The starting design is a 71-residue minibinder that lays two helices and their connecting loop against the chi subunit of DNA polymerase III from Aquisalimonas.

Target sequence: MVQVDFHILDSDDARARLVYACRLTDKARERGHRVFLRVDDDGTAQTLDELLWTFRDRSFIPHAIDGPGAPDEPVLIGTGDAPSHGTGDLLVNLAGKPVAEPKAFQRIVEIGDNDPDVRRSARQRFRWYRDQGIEPEHRKVGQT

Starting binder: GELSEEEKAEAVEEVIEALIEALERFKEEGRSSESAERYKEKKLKALAKLYGVDEETVFKAFEKLAEKRKR

Backbone model:
Amino acid sequence: MVQVDFHILDSDDARARLVYACRLTDKARERGHRVFLRVDDDGTAQTLDELLWTFRDRSFIPHAIDGPGAPDEPVLIGTGDAPSHGTGDLLVNLAGKPVAEPKAFQRIVEIGDNDPDVRRSARQRFRWYRDQGIEPEHRKVGQT
Amino acid sequence: GELSEEEKAEAVEEVIEALIEALERFKEEGRSSESAERYKEKKLKALAKLYGVDEETVFKAFEKLAEKRKR
């Protein structure tokens, strides 16, 4: 059974969500997990790609933007419901839509924050997972 | 506080040593030499940007430290 966790940041800053996703990815890679970072658009994908190189000088995370011809890296960033090749152990969702096929992953982390639109989207995604027979957990995340 | 040139050099060298170790782990994990080389190049460029040091200086530091680790 797939595990879905909602992590709610005490912030309304979109960049803080991206930084948090980088930290989650770093921890997942320390445990050997493959990660799919899901975003709404290509601009956010490019921002997150650059952030993974720079958010922490001692972080060593092989990654690529997903798509045709993308190298098979343990961390892929994309806008689709799943990586274009391979399967991820962890999906980190920074996008507004729920994961259409949640059982394709071992774990899903849904990220939200105090922004009203982000909060509303997160509540809608929480309900969607429950309607799929999944009981998500949630937690508040303090500042790093 | 802005770091001195000496402090930047020391900080960059510490991170480069960690990068060399990470690249060795990538090899042990079965990653191709091409993949590891591509990763090295991109990370060194990112470190140069992060510390405000020119890329050539960072690449030369890598070569020097990597050469010292060979036996």
């Amino acid at each position: 059974m797939v595990q879905v966790d909602f992590h709610i940041l005490d912030s309304d800053d979109a960049r803080a969500r991206l930084v948090y996703a980088c930290r989650l990815t770093d921890k997942a890679r320390e445990r050997g997990h493959r990660v799919f970072l899901r975003v709404d658009d290509d601009g956010t994908a490019q921002t997150l790609d650059e952030l993974l190189w720079t958010f922490r000088d001692r972080s060593f995370i092989p990654h690529a933007i997903d798509g045709p011809g993308a190298p098979d890296e343990p961390v892929l960033i994309g806008t689709g419901d799943a990586p274009s090749h391979g399967t991820g152990d962890l999906l980190v969702n920074l996008a507004g839509k729920p994961v259409a096929e949640p059982k394709a992953f071992q774990r899903i982390v849904e990220i939200g924050d105090n922004d009203p639109d982000v909060r509303r989207s997160a509540r809608q995604r929480f309900r969607w997972y429950r309607d799929q027979g999944i009981e998500p957990e949630h937690r508040k995340v303090g500042q790093t | 506080g802005e770091l001195s040139e000496e402090e930047k050099a020391e900080a960059v060298e510490e991170v480069i040593e960690a990068l060399i170790e990470a690249l060795e782990r990538f090899k042990e994990e079965g990653r191709s030499s091409e993949s590891a080389e591509r990763y090295k190049e991109k990370k060194l460029k990112a470190l140069a940007k992060l510390y405000g040091v020119d890329e050539e200086t960072v690449f030369k530091a890598f070569e020097k430290l990597a050469e010292k680790r060979k036996r």

Target residues are always marked as such; all others are the binder's. Helix 1 runs over target Arg58 and Phe60, helix 2 covers target Trp53 and Asp57, and the loop reaches target Glu73. All structures and binding changes here are a model's predictions, not measurements. Each trial alters the best design so far, called the template, and is compared with it.

Problem: What do Tyr39→Leu and Lys42→Tyr do in helix 2?

Solution: By the model, binding is about as likely as before, so the template stays. Leu39 still touches target Trp53 and Phe60 but loses target Pro62 and the hydrogen bond to the backbone of target Ile61. Tyr42 rests against target Trp53, as lysine does. A new hydrogen bond from Ser35 to target Glu73 may offset the losses.

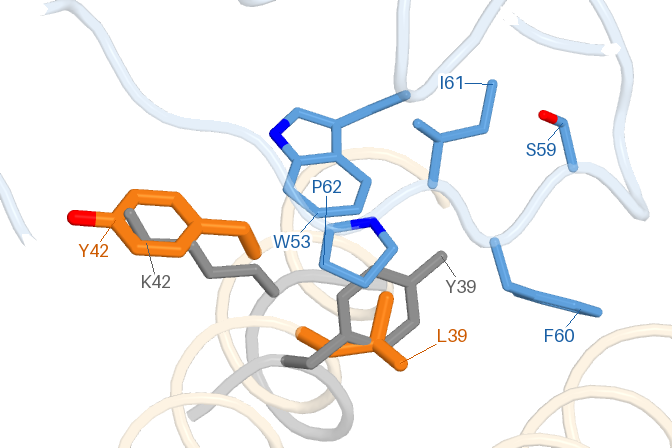
Tyr39→Leu and Lys42→Tyr, with old side chains gray, new ones orange, and target residues including Trp53 and Phe60 blue. In every panel, a dashed line is a polar contact in that particular model; a bond that most other predictions lack is treated as absent in the text.

Problem: How does Lys27→Arg in helix 1 fare alongside Arg31→Phe in the loop?

Solution: The model finds this design less likely to bind, and it is dropped. Neither residue at position 27 steadily touches the target. Arg31 meets target Pro62 and forms a salt bridge with target Glu73, whereas Phe31 finds no lasting partner. Losing those contacts with nothing in exchange is the probable cost.

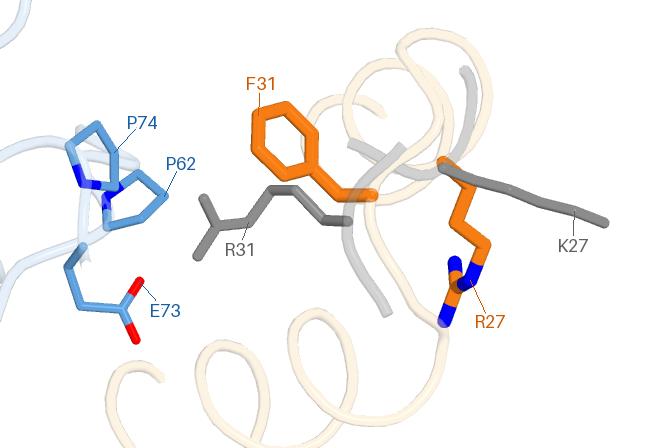
Arg31→Phe and Lys27→Arg, with target Pro62, Glu73 and Pro74.

Problem: What if helix 1 becomes more polar, through Leu19→Gln and Ala22→Asn?

Solution: Binding becomes more likely in the model, and this is the new template. The old residues offer only nonpolar contact with target Phe60. Both new amides hydrogen-bond to the backbone of target Arg58, while Asn22 and now Leu23 cover the phenyl ring. Loops often leave backbone groups available, which may be why the pair suits this site.

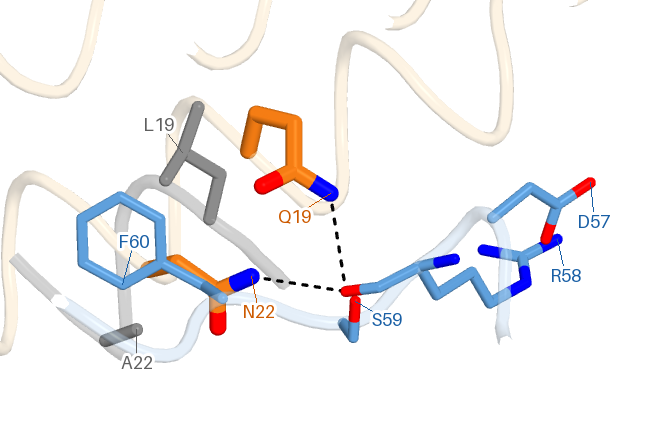
Leu19→Gln and Ala22→Asn beside target Arg58 and Phe60.

Problem: What comes of adding a charge to helix 1 with Ala18→Glu?

Solution: The design is more likely to bind, by the model, and Glu18 joins the template. Alanine hardly reaches target Arg58; the longer glutamate lies along it and pairs with its positive charge. This replacement stands alone, so it earns the credit, even though Asn22 loses its backbone hydrogen bond.

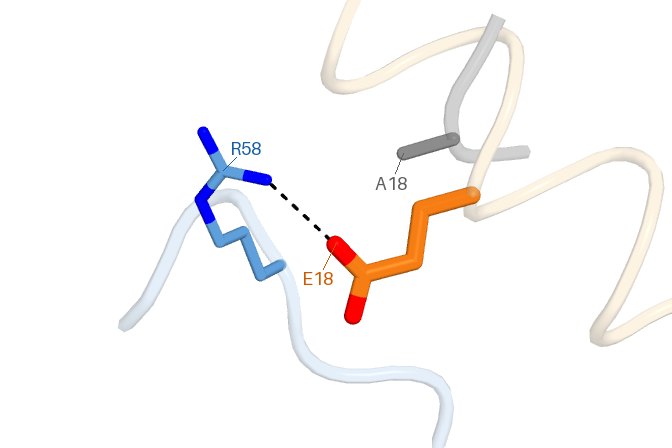
Ala18→Glu beside target Arg58.

Problem: What follows from Glu18→Asp in helix 1 with Ala46→Asn in helix 2?

Solution: Predicted binding is far less likely, and neither is kept. The shorter Asp18 holds the salt bridge but no longer lies along target Arg58. Asn46 keeps target Trp53 and loses target Thr54, while Tyr39 lets go of target Glu73. A looser fit on either helix could be responsible.

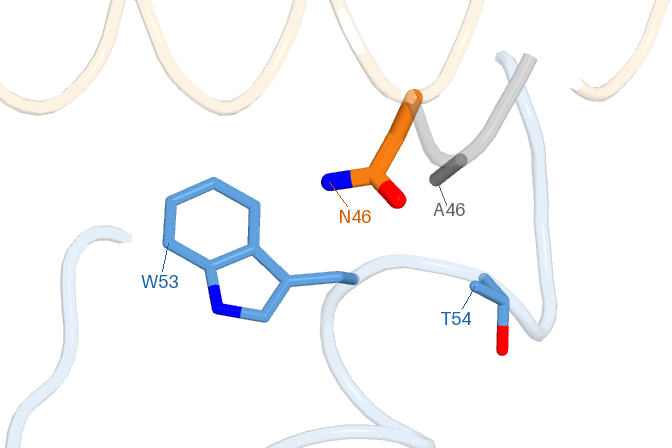
Ala46→Asn with target Trp53 and Thr54.

Problem: How do Arg31→Trp in the loop and Tyr39→Val in helix 2 work together?

Solution: They make binding more likely, by the model, and both enter the template. Trp31 trades a salt bridge with target Glu73 for broad contact across target Asp72, Glu73 and Pro74. The smaller Val39 retains target Trp53, Phe60 and Pro62 but releases target Glu73, which now hydrogen-bonds to Ser35. Glu29 also gains a salt bridge to target Arg29. The gain cannot be assigned to either replacement alone.

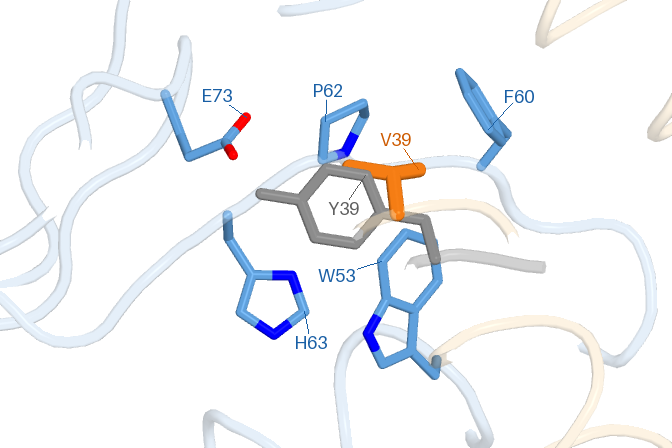
Tyr39→Val among target Trp53, Phe60, Pro62 and Glu73.

Problem: Where do Gln19→Ile and Glu29→Gln, both in helix 1, leave the design?

Solution: It is about equally likely to bind in the model, and the template stands. Ile19 cannot hydrogen-bond to the backbone of target Arg58 and only grazes target Phe60. Neutral Gln29 gives up the salt bridge to target Arg29. The contacts do not explain why these losses cost so little.

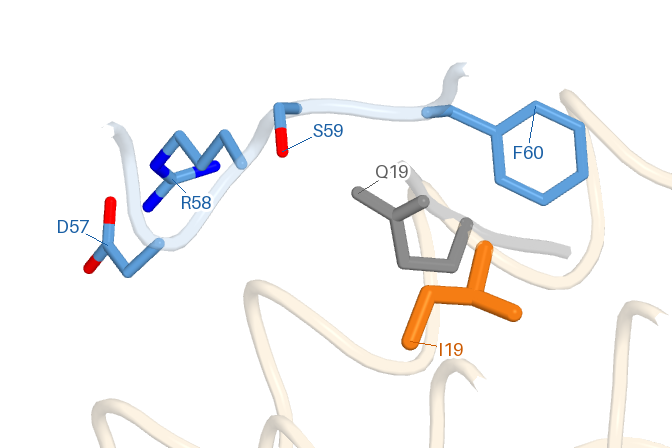
Gln19→Ile near target Arg58 and Phe60.

Problem: What about Gln19→Glu in helix 1 with Leu47→Tyr in helix 2?

Solution: This version is less likely to bind, the model says, and is set aside. Glu19 lacks the amide donor and loses the bond to the backbone of target Arg58. Tyr47 loses leucine's contact with target Asp57, and Val15 leaves both target residues. Since the Ile19 design tolerates losing the same bond, the added charge or the bulkier tyrosine seems a likelier cause.

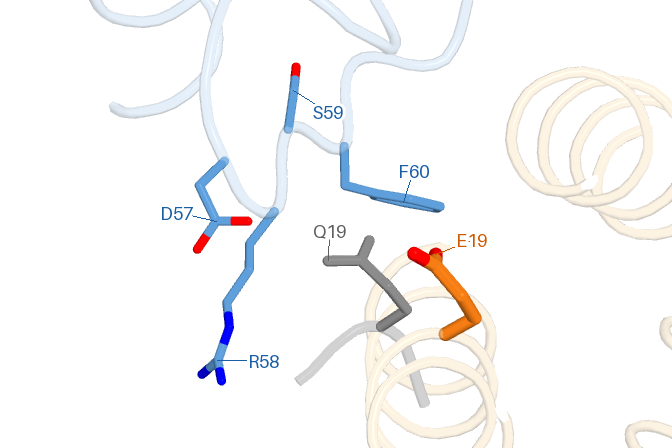
Gln19→Glu near target Asp57, Arg58 and Phe60.

Problem: What happens when Glu18→Asp in helix 1 accompanies Trp31→Glu in the loop?

Solution: The model makes binding less likely, so the template is unchanged. Glu31 replaces the broad ring contact with a negative charge close to target Glu73, which probably repels it. Asp18 again keeps its salt bridge to target Arg58 without lying along the side chain. Both may contribute.

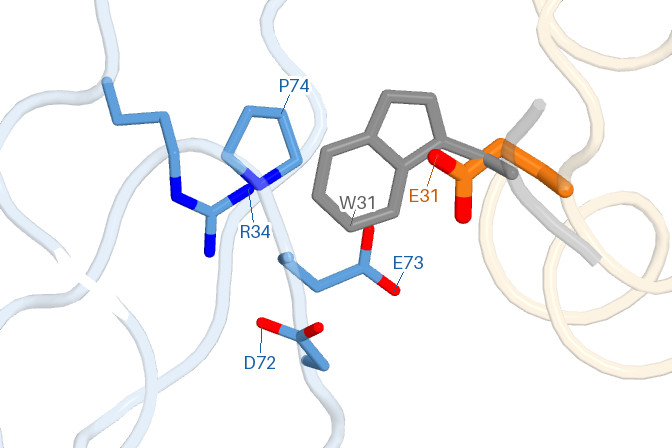
Trp31→Glu with target Asp72, Glu73 and Pro74.

Problem: What does Glu14→Tyr do on its own in helix 1?

Solution: The modelled likelihood of binding holds steady, and Glu14 stays. Tyrosine gives up the salt bridge to target Arg58 and scarcely touches it. That bridge appears dispensable, perhaps because Glu18 already engages the same arginine.

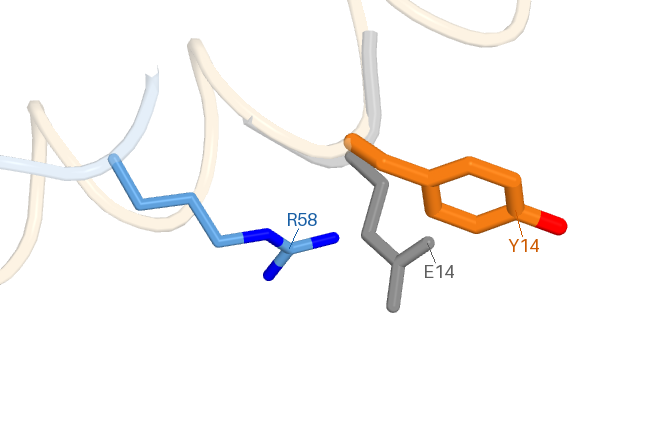
Glu14→Tyr beside target Arg58.

Problem: How does helix 2 take Lys42→Leu and Leu50→Ile?

Solution: The design is about as likely to bind, by the model, and neither is adopted. Leu42 loses lysine's salt bridge to target Asp49 but stays against target Trp53. Ile50 touches target Thr54 and Asp57 just as leucine does. Preserving the surface contact may be enough here.

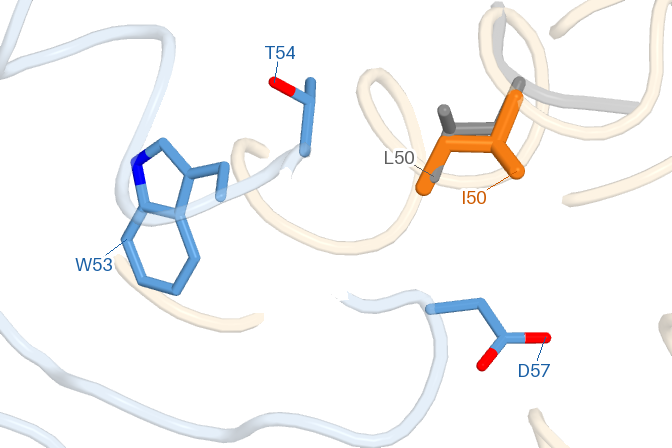
Leu50→Ile with target Trp53, Thr54 and Asp57.

Problem: And how does the same helix take Lys43→His and Tyr51→Thr?

Solution: By the model, the result is far less likely to bind, and it is discarded. Lys43 hydrogen-bonds to the backbone of target Trp53, Asp57 and Ser59, and to that serine's side chain. His43 merely leans on the tryptophan. Thr51 loses tyrosine's contact and hydrogen bond with target Asp57. Dismantling this polar network probably explains the fall, though each replacement's share is unknown.

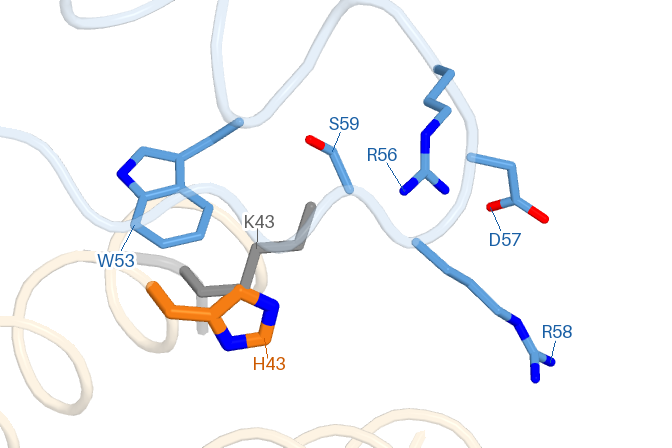
Lys43→His among target Trp53, Asp57 and Ser59.

Problem: What results from Glu14→Lys with Leu23→Ile in helix 1?

Solution: Predicted binding is essentially as likely as before, leaving the template in place. Lys14 loses the salt bridge and only brushes target Arg58, while Ile23 preserves the contact with target Phe60. The reversed charge may be tolerated because lysine can keep mostly clear of the arginine.

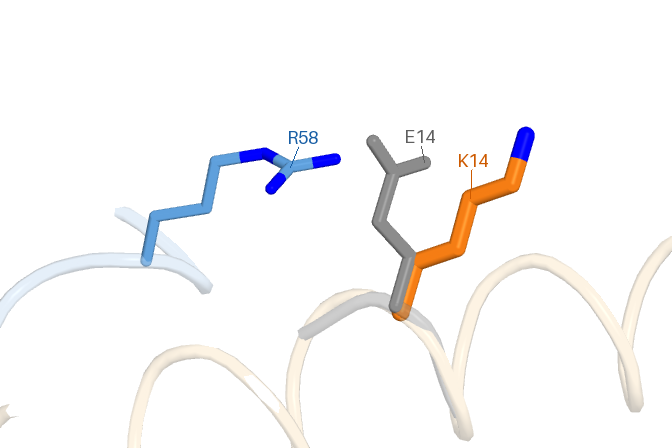
Glu14→Lys beside target Arg58.

Problem: What if that helix 1 position turns aliphatic, with Glu14→Leu?

Solution: The model sees no real change in the chance of binding, and Glu14 remains. Leucine forms no salt bridge and makes little contact with target Arg58. With aromatic, positive and aliphatic residues all tolerated, position 14 looks peripheral.

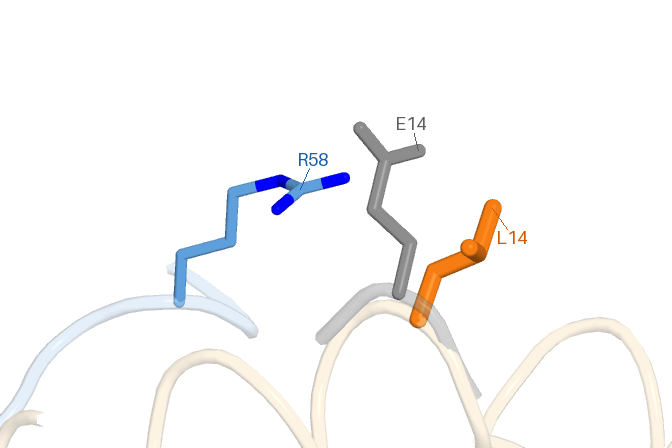
Glu14→Leu beside target Arg58.

Problem: What do Asn22→Glu and Phe26→Tyr bring to helix 1?

Solution: Binding is neither clearly more nor less likely in the model, so the template holds. Glu22 touches target Phe60 as asparagine does. Tyr26 keeps the ring's contacts with target Phe60, Pro62 and Pro74 and adds a hydrogen bond to target Glu73. That bond may only repay the cost of displacing water.

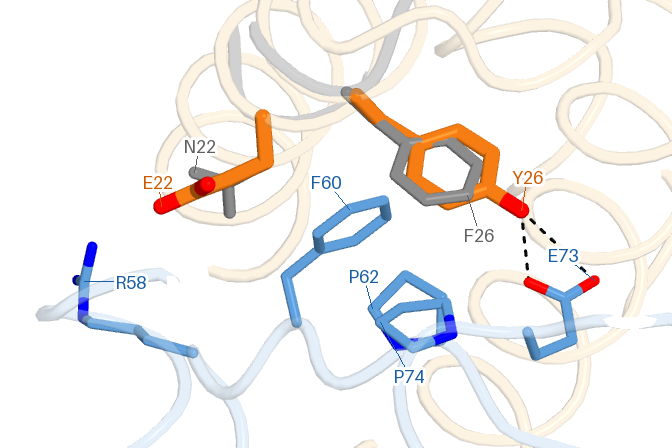
Phe26→Tyr and Asn22→Glu with target Phe60, Pro62, Glu73 and Pro74.

Problem: How does Phe26→His in helix 1 combine with Lys43→Tyr in helix 2?

Solution: The pair leaves the design far less likely to bind, by the model, and is not kept. His26 gains a hydrogen bond to target Glu73 but loses target Phe60. Tyr43 lies against target Trp53 and Phe60 with none of lysine's hydrogen bonds. Another steep fall on replacing Lys43 suggests that its amino group matters, although neither trial isolates it.

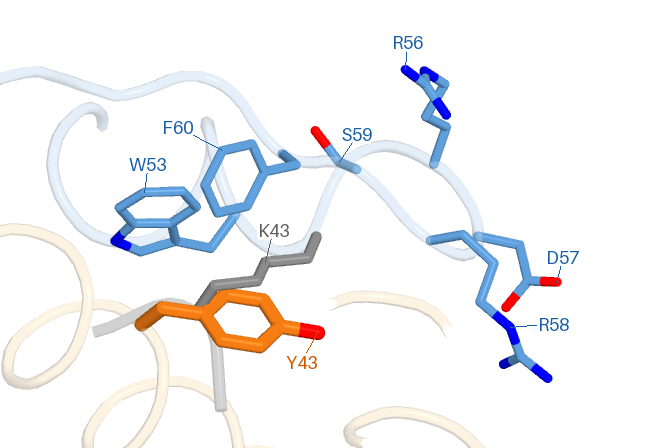
Lys43→Tyr among target Trp53, Asp57, Ser59 and Phe60.

Problem: What happens with an amide on each helix, through Glu18→Gln and Leu50→Asn?

Solution: The model rates binding about equally likely, and the template is retained. Gln18 still lies along target Arg58, with a hydrogen bond in place of the salt bridge. Asn50 exchanges nonpolar contact for hydrogen bonds to target Asp57 and the backbone of target Thr54. Set beside alanine and aspartate, glutamine suggests that reach matters more than charge at position 18.

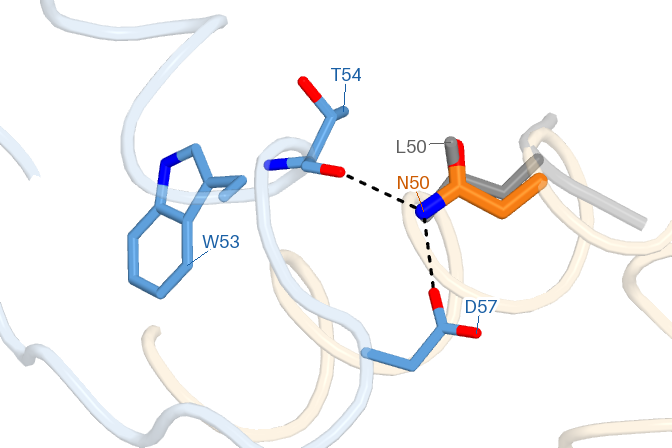
Leu50→Asn with target Trp53, Thr54 and Asp57.

Problem: What is the effect of Asn22→Ile in helix 1 with Trp31→Phe in the loop?

Solution: Binding is far less likely according to the model, and both are dropped. Ile22 still touches target Phe60, and Phe31 still spans target Asp72, Glu73 and Pro74, though Lys43 loses its hydrogen bond to the side chain of target Ser59. The smaller ring or the branched isoleucine may shift the fit, but the contacts do not account for so large a fall.

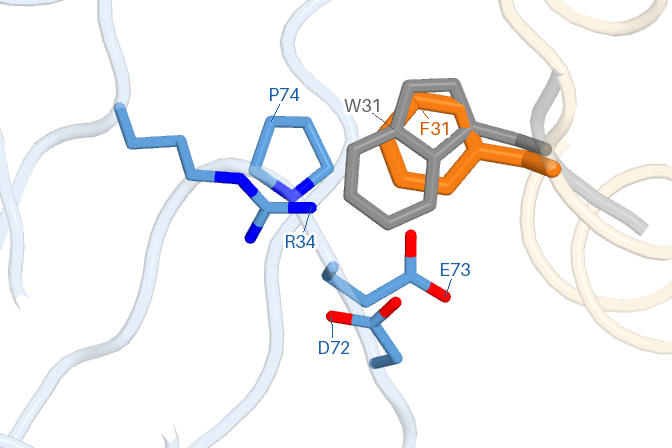
Trp31→Phe with target Asp72, Glu73 and Pro74.

The best design overall carries Ala18→Glu, Leu19→Gln, Ala22→Asn, Arg31→Trp and Tyr39→Val. By the model, it is far more likely to bind than the starting design, and its interface is predicted with confidence.

Final binder: GELSEEEKAEAVEEVIEEQIENLERFKEEGWSSESAERVKEKKLKALAKLYGVDEETVFKAFEKLAEKRKR

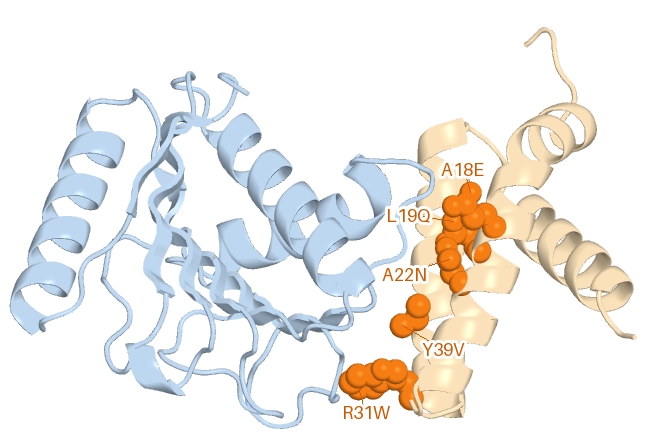
The whole final complex, with the target pale blue, the binder pale orange and the side chains that differ from the start as orange spheres.

The predictions favor a binder that covers the target's exposed rings while hydrogen-bonding to the loop between them. Asn22, Leu23, an aromatic residue at 26 and a compact Val39 surround target Phe60, and helix 2 covers target Trp53. Lysine at 43 appears central, its long, flexible side chain delivering hydrogen bonds to the target backbone, while Leu47 and Tyr51 meet target Asp57. Position 18 does best with a polar side chain long enough to lie along target Arg58, and position 31 with a broad tryptophan across target Asp72 to Pro74.

Amides at 19 and 22 are favored as a pair, though each can be replaced in some combinations. Positions 14, 29, 42 and 50 look permissive. The predictions argue against rings at 43, aspartate at 18, glutamate at 19 or 31, and phenylalanine at 31. Each of these warnings comes from paired replacements, so partners such as Ile22, His26, Asn46, Tyr47 and Thr51 deserve caution too.